Interviewer: The target is a DUF1330 domain-containing protein from Pseudomonadota, with this sequence: MSGYFIVRCEYFDEEEYRAYAKLAADAVKTFNGNFLVTGKGAQNQQESGCLPKTVVVKFNSYQDALSCYQSDLYKKALNFIEKSSDRDFVIVEGLD

The starting nanobody, numbered sequentially along its chain, is: QVQLQESGGGLVQPGGSLRLSCAASGSVFRSSAVGWYRQAPGKQREPVAISRLVRGPAYAEPVKGRFTISRDNAQNKVYLQMNSLKPEDTAVYYCWLYDMLTGEASWGQGTQVTVSS

The two are predicted to dock like this:
């Protein structure tokens, strides 16, 4: 069964975000994840919610998504944004 | 435009406590990240504590376990409880608000905290 990162987010520091994004992208590539939605696209809030960006990453399996997030490289990425972000980050199983 | 007004700074002995308060104008407080930065003489302004809307509070490492941030959305106020104060905590403390919808930051005028015997 496929796995997904589904992330609602905002970042308060451009330099820290760029450092995070570089390492996060490397981790996603290592675990064969594919970005389906990035925070650069349009977002139109229909109901309540405060986070202005959405990211979706698809992995071949739920376990690959978990392993990516738990990897040393992803943990290093997270340190850059510890004090400069707000996020709702969930990992979910897909239908296929 | 958001206006931020700090209060509660002062002179305190090492080991003492202070509580900072910040009042925010306008209606955006409930949809904003809010918190505290500080700037010591000759140093760059640095984050101390932020109150995030989704995740719990985040703290700079030197203040973890000693400082507690809280927010009151009904009164548009954010607080910083500072316990076990040390001389290295001496700085001007600035209230900070980040409007999640516009991506704009607003700053208070600052309040001096001095920790000295």
């Amino acid at each position: 069964m496929s796995g997904y990162f589904i992330v609602r987010c905002e970042y308060f520091d451009e330099e820290e975000y760029r450092a995070y994004a570089k390492l996060a992208a490397d981790a996603v590539k290592t675990f064969n994840g594919n970005f389906l939605v990035t925070g650069k696209g349009a977002q139109n809030q229909q109901e309540s919610g405060c986070l202005p960006k959405t990211v979706v990453v698809k992995f071949n399996s739920y376990q690959d998504a978990l392993s990516c997030y738990q990897s040393d490289l992803y943990k290093k990425a997270l340190n850059f944004i510890e004090k400069s972000s707000d996020r709702d980050f969930v990992i979910v199983e897909g239908l296929d | 435009q958001v206006q931020l007004q700090e209060s509660g700074g002062g002179l305190v002995q090492p080991g003492g406590s202070l509580r900072l308060s910040c009042a925010a104008s306008g209606s955006v407080f409930r949809s904003s990240a809010v918190g505290w930065y500080r700037q010591a003489p000759g140093k760059q302004r640095e984050p101390v504590a932020i109150s995030r809307l989704v995740r719990g509070p985040a703290y700079a490492e030197p203040v973890k376990g000693r400082f507690t941030i809280s927010r009151d959305n009904a009164q548009n106020k954010v607080y910083l409880q500072m316990n076990s104060l040390k001389p290295e905590d001496t700085a001007v403390y600035y209230c900070w608000l980040y409007d999640m919808l516009t991506g704009e930051a607003s700053w208070g005028q600052g309040t001096q905290v001095t920790v000295s015997s």

Designer: All structures and binding outcomes here are predictions, with no measurements behind them.

Interviewer: Does Y98R, in the binder's CDR3, make a stronger binder, a weaker one, or no difference?

Designer: A far weaker one, by prediction. Binder Tyr98 hydrogen-bonds to target Glu10 and rests against both that residue and target Phe12. Arginine might seem a natural partner for glutamate, but this candidate has no reliable modelled placement, so its contacts can't explain the drop. The starting design remains the current lead.

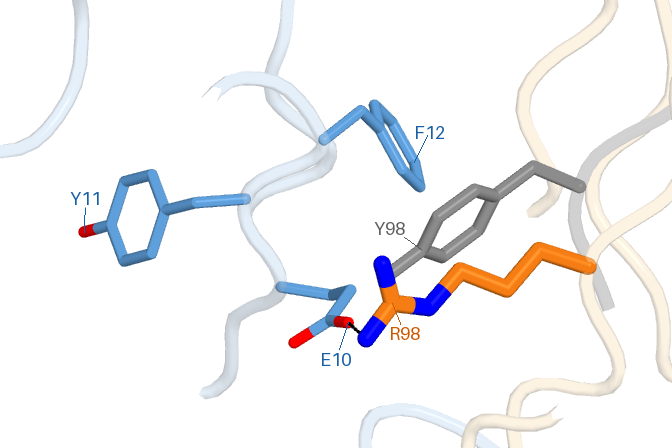
Y98R beside target Glu10, Tyr11 and Phe12, with the old side chain gray, the new one orange and target residues blue. Only one of the repeated predictions is pictured each time, with dashes for its possible hydrogen bonds; the text follows the consensus of the predictions, so the two can differ.

Interviewer: Would V54F+Y98I tighten or loosen the grip on the target?

Designer: Loosen it, the prediction says. In CDR2, Phe54 keeps valine's contacts and also reaches target Cys50. Binder Ile98 still touches target Glu10 and Phe12, but has no hydroxyl to hydrogen-bond with the glutamate. That loss may matter, although contacts also shift elsewhere and the two substitutions can't be separated. Neither is kept.

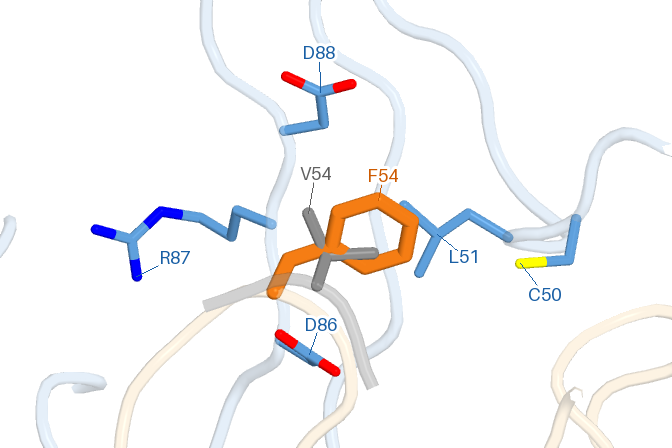
V54F with target Cys50, Leu51, Asp86, Arg87 and Asp88.

Interviewer: After R52N+Y98I, does binding go down?

Designer: Yes, predicted binding falls steeply. In the current lead, binder Arg52 hydrogen-bonds to the backbone of target Glu82 and lies against target Asp86. Asparagine may be too short to do the same, while isoleucine again removes the hydroxyl at 98. The new pose is uncertain, so this is inference, and the pair is dropped.

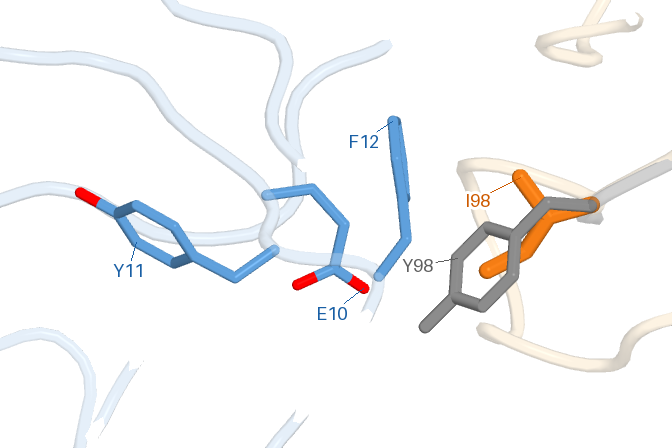
Y98I laid onto the earlier design's pose, near target Glu10, Tyr11 and Phe12.

Interviewer: With M100Y, should we expect the binder to improve?

Designer: Yes, improvement is expected. Met100, in CDR3, touches target Glu10, Phe12 and Asp86. Tyrosine keeps those contacts, extends to target Leu51 and Pro52, and hydrogen-bonds to Asp86. Its ring and hydroxyl seem to suit a site where a nonpolar patch borders an acidic group. Binder Arg52 also gains contact with target Phe12 and the Ser85 backbone, while some packing against target Lys83 and Arg87 is lost. This candidate becomes the current lead.

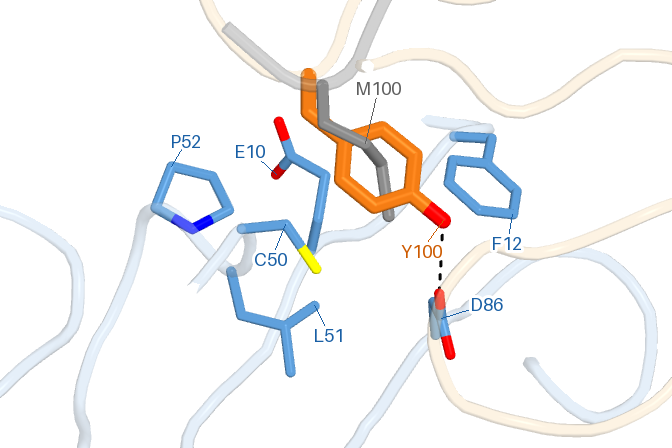
M100Y among target Glu10, Phe12, Leu51, Pro52 and Asp86.

Interviewer: Where does R55S belong: stronger, weaker or unchanged?

Designer: Much weaker, as computed. Arg55, in CDR2, hydrogen-bonds to target Asp86 through its backbone. Serine could in principle do the same, so the old contact doesn't account for the decline, and there is no dependable new pose to inspect. The current lead keeps its arginine.

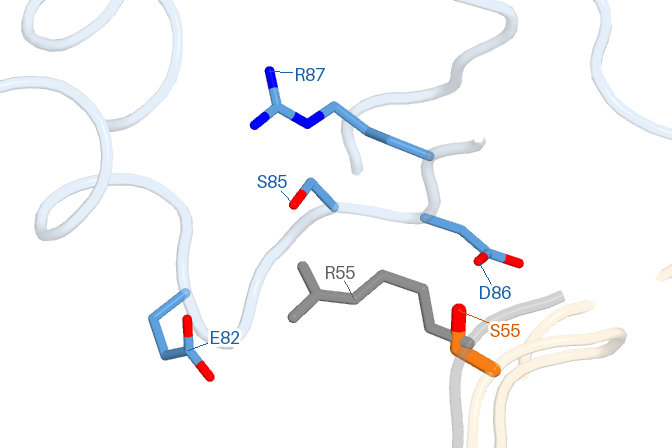
R55S overlaid on the earlier design's pose, beside target Glu82, Ser85, Asp86 and Arg87.

Interviewer: Would A58V+Y98R make the hold tighter or looser?

Designer: Far looser, in the prediction. Binder Val58 sits against target Lys83, as alanine does. Binder Arg98 forms a salt bridge with target Glu10 and still touches Phe12, but lacks the hydrogen bond to the target's Tyr11 backbone that Tyr98 makes in the current lead. Elsewhere the binder gains contacts with target Phe12 and Lys83, so the contacts don't readily explain so large a fall. Both substitutions are set aside.

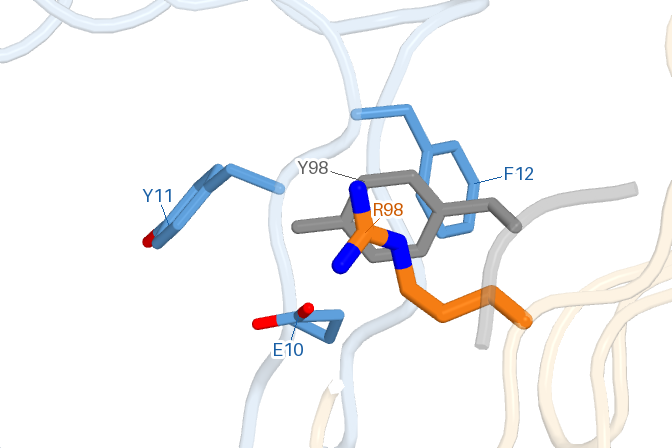
Y98R with target Glu10, Tyr11 and Phe12.

Interviewer: Does binding drop with R30S+R55S?

Designer: Yes, it is predicted to drop sharply. Arg30, in CDR1, has no lasting contact with the target, and binder Arg55 bonds to target Asp86 through its backbone. The pair removes positive charge, but with no trustworthy placement for the candidate, I can't say whether that is the cause. The current lead stands.

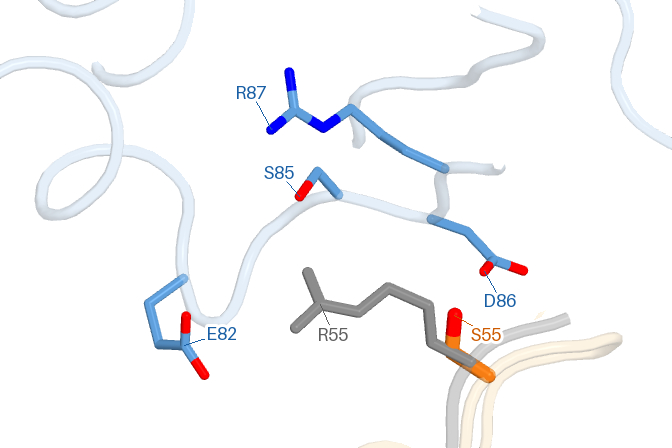
R55S placed on the earlier design's pose, near target Glu82, Ser85, Asp86 and Arg87.

Interviewer: Should we expect a gain from R55Y+Y59E?

Designer: No, expect a large decline. Binder position 55, next to target Asp86, receives a bulky ring, and binder Tyr59, which only grazes target Lys83, becomes acidic. Glutamate could conceivably pair with that lysine, but the modelled complex is too uncertain to show it or to assign blame. Neither carries forward.

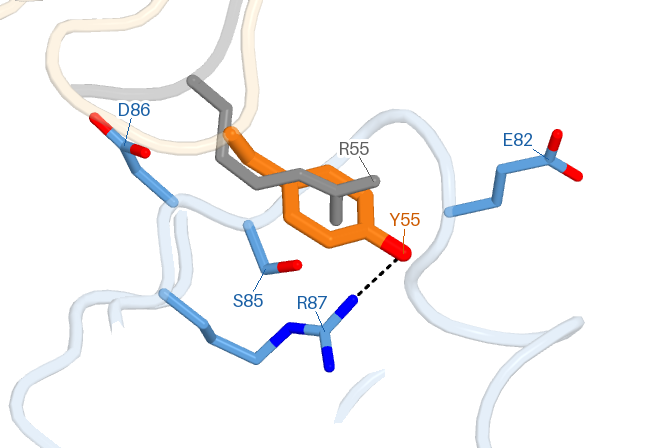
R55Y beside target Glu82, Ser85, Asp86 and Arg87.

Interviewer: How would you sort A58T+Y98R+A105D: stronger, weaker or no change?

Designer: Stronger, by prediction. Binder Thr58 stays against target Lys83. Binder Arg98 forms a salt bridge with target Glu10, touches Phe12, and this time preserves the hydrogen bond to the Tyr11 backbone. Binder Ile50 gains contact with target Phe12, and binder Arg55 with target Asp86 and Arg87. Position 105, in CDR3, has no steady target contact before or after.

This differs from the A58V+Y98R candidate only at 58 and 105. Perhaps Asp105 acts indirectly, through the loop's shape or charge, but no candidate isolates it. All three substitutions enter the current lead.

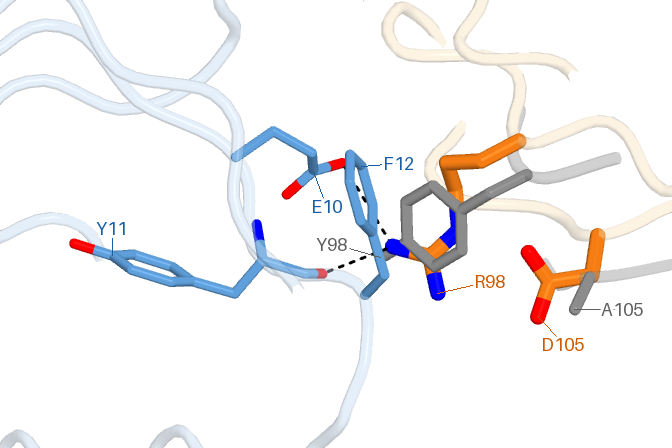
Y98R+A105D, with target Glu10, Tyr11 and Phe12.

Interviewer: Would R55S+T58V tighten or loosen the grip?

Designer: Tighten it, as modelled. Binder Arg55 lies against target Asp86 and Arg87, which puts two positive charges close together. Serine removes that likely repulsion, keeps the backbone hydrogen bond to Asp86 and adds one from its hydroxyl. Binder Val58 touches target Lys83 as threonine does. Some contacts go, including the bond from binder Arg52 to the target's Glu82 backbone.

The serine chemistry is appealing, but R55S alone fares very badly in an earlier design, so any benefit seems to depend on the surrounding sequence. Both substitutions join the current lead.

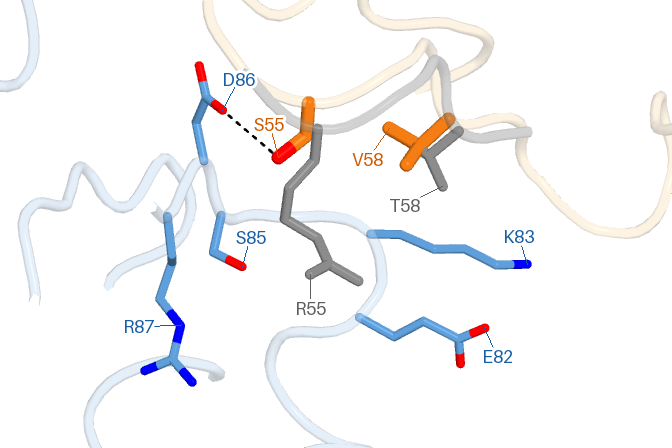
R55S+T58V near target Glu82, Lys83, Asp86 and Arg87.

Interviewer: After V58W+R98I, does binding go down?

Designer: Yes, computed binding goes down a long way. Isoleucine can supply neither binder Arg98's salt bridge to target Glu10 nor its side-chain bond to the Tyr11 backbone. Tryptophan may also be too large for valine's place against target Lys83. No convincing pose emerges to distinguish these possibilities, and the pair is discarded.

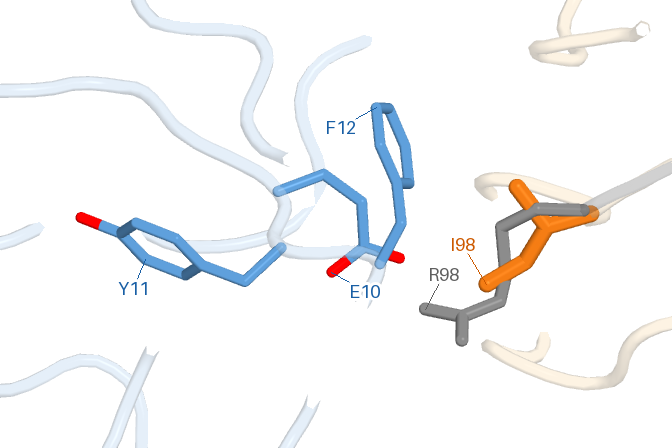
R98I laid onto the earlier design's pose, beside target Glu10, Tyr11 and Phe12.

Interviewer: If we introduce R98Y+Y100I, should the binder improve?

Designer: No, a steep decline is expected. Restoring binder Tyr98 gives up the salt bridge to target Glu10, though earlier leads accommodate tyrosine there. Ile100 lacks the ring that spans target Phe12, Leu51 and Pro52, and the hydroxyl that bonds to Asp86. I suspect position 100, but the substitutions come together and the new geometry is unresolved. The current lead is unchanged.

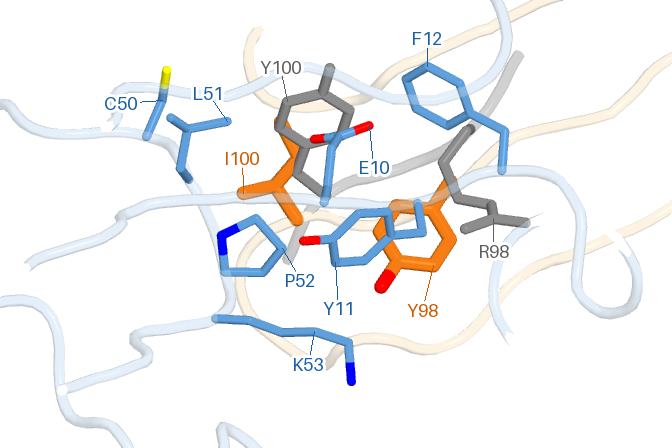
R98Y+Y100I among target Glu10, Tyr11, Phe12, Leu51 and Pro52.

Interviewer: Is I50Y stronger, weaker or about the same?

Designer: Far weaker, in the prediction. Ile50, in CDR2, leans on target Phe12. Tyrosine keeps that contact and adds a hydrogen bond to the backbone of target Lys83, while binder Tyr59 loses its backbone bond to that same residue. New contacts with target Cys50 also appear. The larger ring may nudge the interface out of its preferred fit, but the contacts leave the size of the loss unexplained. Isoleucine stays.

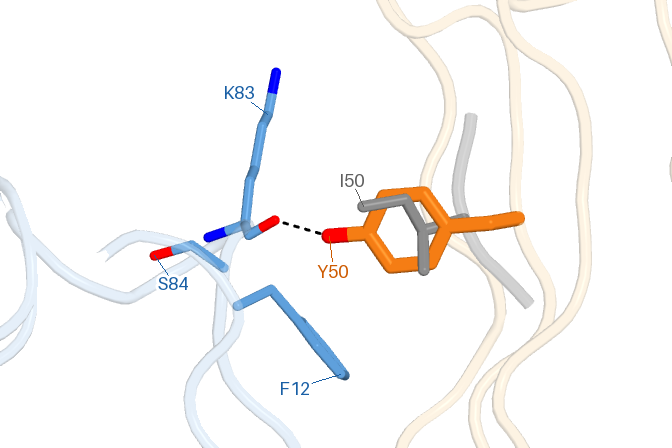
I50Y with target Phe12, Lys83 and Ser84.

Interviewer: Would R98P+Y100F firm up the hold or loosen it?

Designer: It is predicted to loosen it greatly. Proline removes binder Arg98's polar links to target Glu10 and Tyr11 and may distort CDR3. Phenylalanine keeps the ring at 100 but loses the hydroxyl that reaches target Asp86. The binder can't be placed with confidence, and with proline alongside, we can't tell what that hydroxyl alone is worth. Neither is retained.

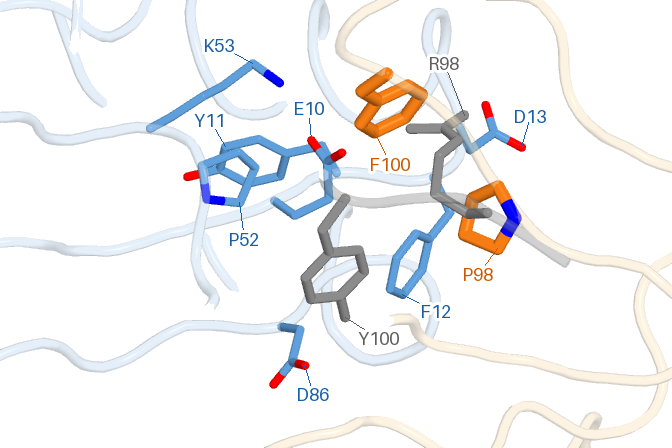
R98P+Y100F overlaid on the earlier design's pose, near target Glu10, Tyr11, Phe12, Pro52 and Asp86.

Interviewer: Does binding fall with V54G+S55Y+W96Y?

Designer: Yes, the predicted fall is large. Glycine removes the binder side chain that meets target Leu51 and makes CDR2 more flexible. Tyr55 replaces the small serine bonded to target Asp86, and Tyr96 offers target Phe12 a smaller ring than tryptophan does. Any of these could contribute, as the candidate has no well-defined pose. All are dropped.

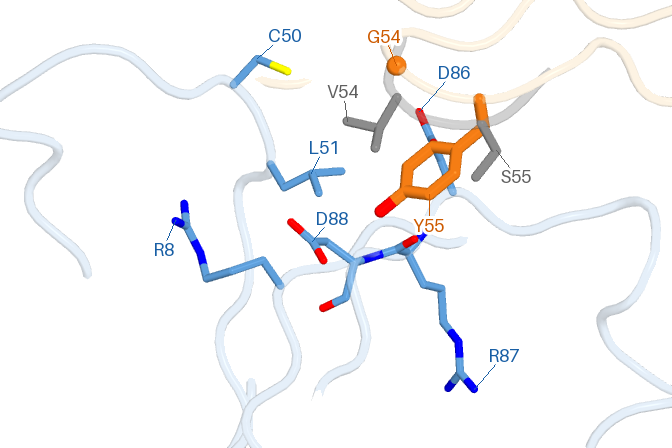
V54G+S55Y placed on the earlier design's pose, with target Cys50, Leu51, Asp86, Arg87 and Asp88.

Interviewer: Should we expect improvement from R52N alone?

Designer: No, expect a severe decline. Binder Arg52 stretches along target Phe12 and Asp86 and hydrogen-bonds to the Ser85 backbone. Short, neutral asparagine probably can't cover that span, though its placement is too uncertain to confirm this. Here the loss belongs to a single substitution, which suggests it also contributes in R52N+Y98I. Arginine stays.

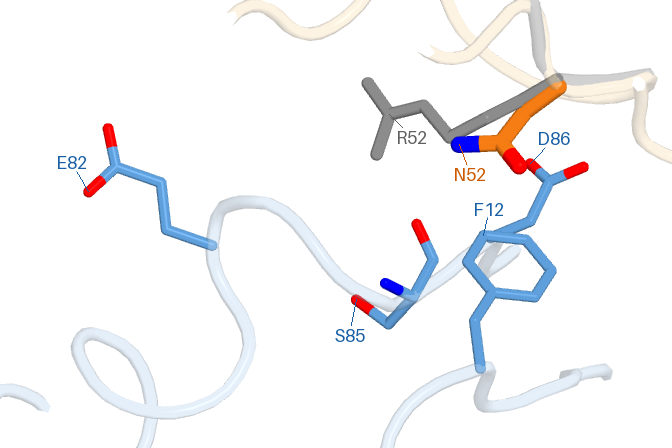
R52N laid onto the earlier design's pose, beside target Phe12, Glu82, Ser85 and Asp86.

Interviewer: Which design comes out best overall?

Designer: The current lead, which carries R55S+A58V+Y98R+M100Y+A105D relative to the start. It is predicted to be far better than the starting nanobody, and its interface is confidently modelled.

Its sequence is: QVQLQESGGGLVQPGGSLRLSCAASGSVFRSSAVGWYRQAPGKQREPVAISRLVSGPVYAEPVKGRFTISRDNAQNKVYLQMNSLKPEDTAVYYCWLRDYLTGEDSWGQGTQVTVSS

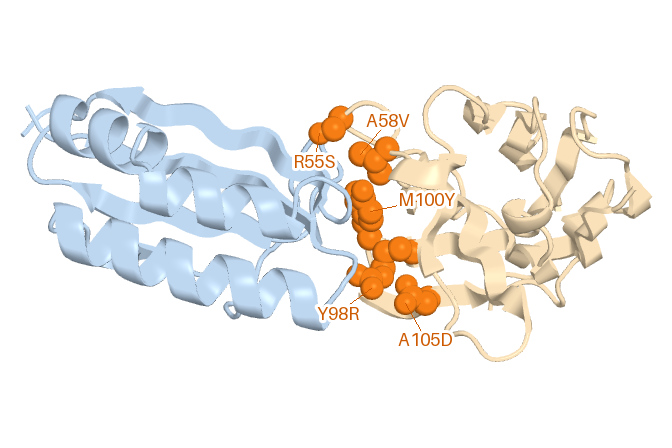
The whole final complex, with the target pale blue, the binder pale orange and the side chains that differ from the start as orange spheres.

Interviewer: What does this target want from a binder?

Designer: The predictions favor surrounding target Phe12, on a loop, with binder Ala33, Ile50, Arg52, Trp96, Arg98 and Tyr100. The clearest evidence, from single substitutions, supports isoleucine over tyrosine at 50, a long arginine at 52, and tyrosine at 100, whose ring reaches target Leu51 and Pro52 while its hydroxyl meets Asp86.

They also favor CDR2 lying along the target's Asp86 strand, with backbone hydrogen bonds from binder positions 53 to 55, and nonpolar Leu53 and Val54 against target Cys50 and Leu51. Target Lys83 is held by a compact binder side chain at 58, the backbone of Tyr59 and a salt bridge from framework Glu61.

Binder Arg98, facing target Glu10, and Ser55, facing target Asp86, are favored only in combination: each fares badly in earlier designs and appears in an improved one only alongside Asp105, whose role is unexplained. The predictions argue against shortening 52 or enlarging 50 and, less certainly because those substitutions come in groups, against bulky rings at 55 or 58, nonpolar residues at 98, and giving up tyrosine at 100.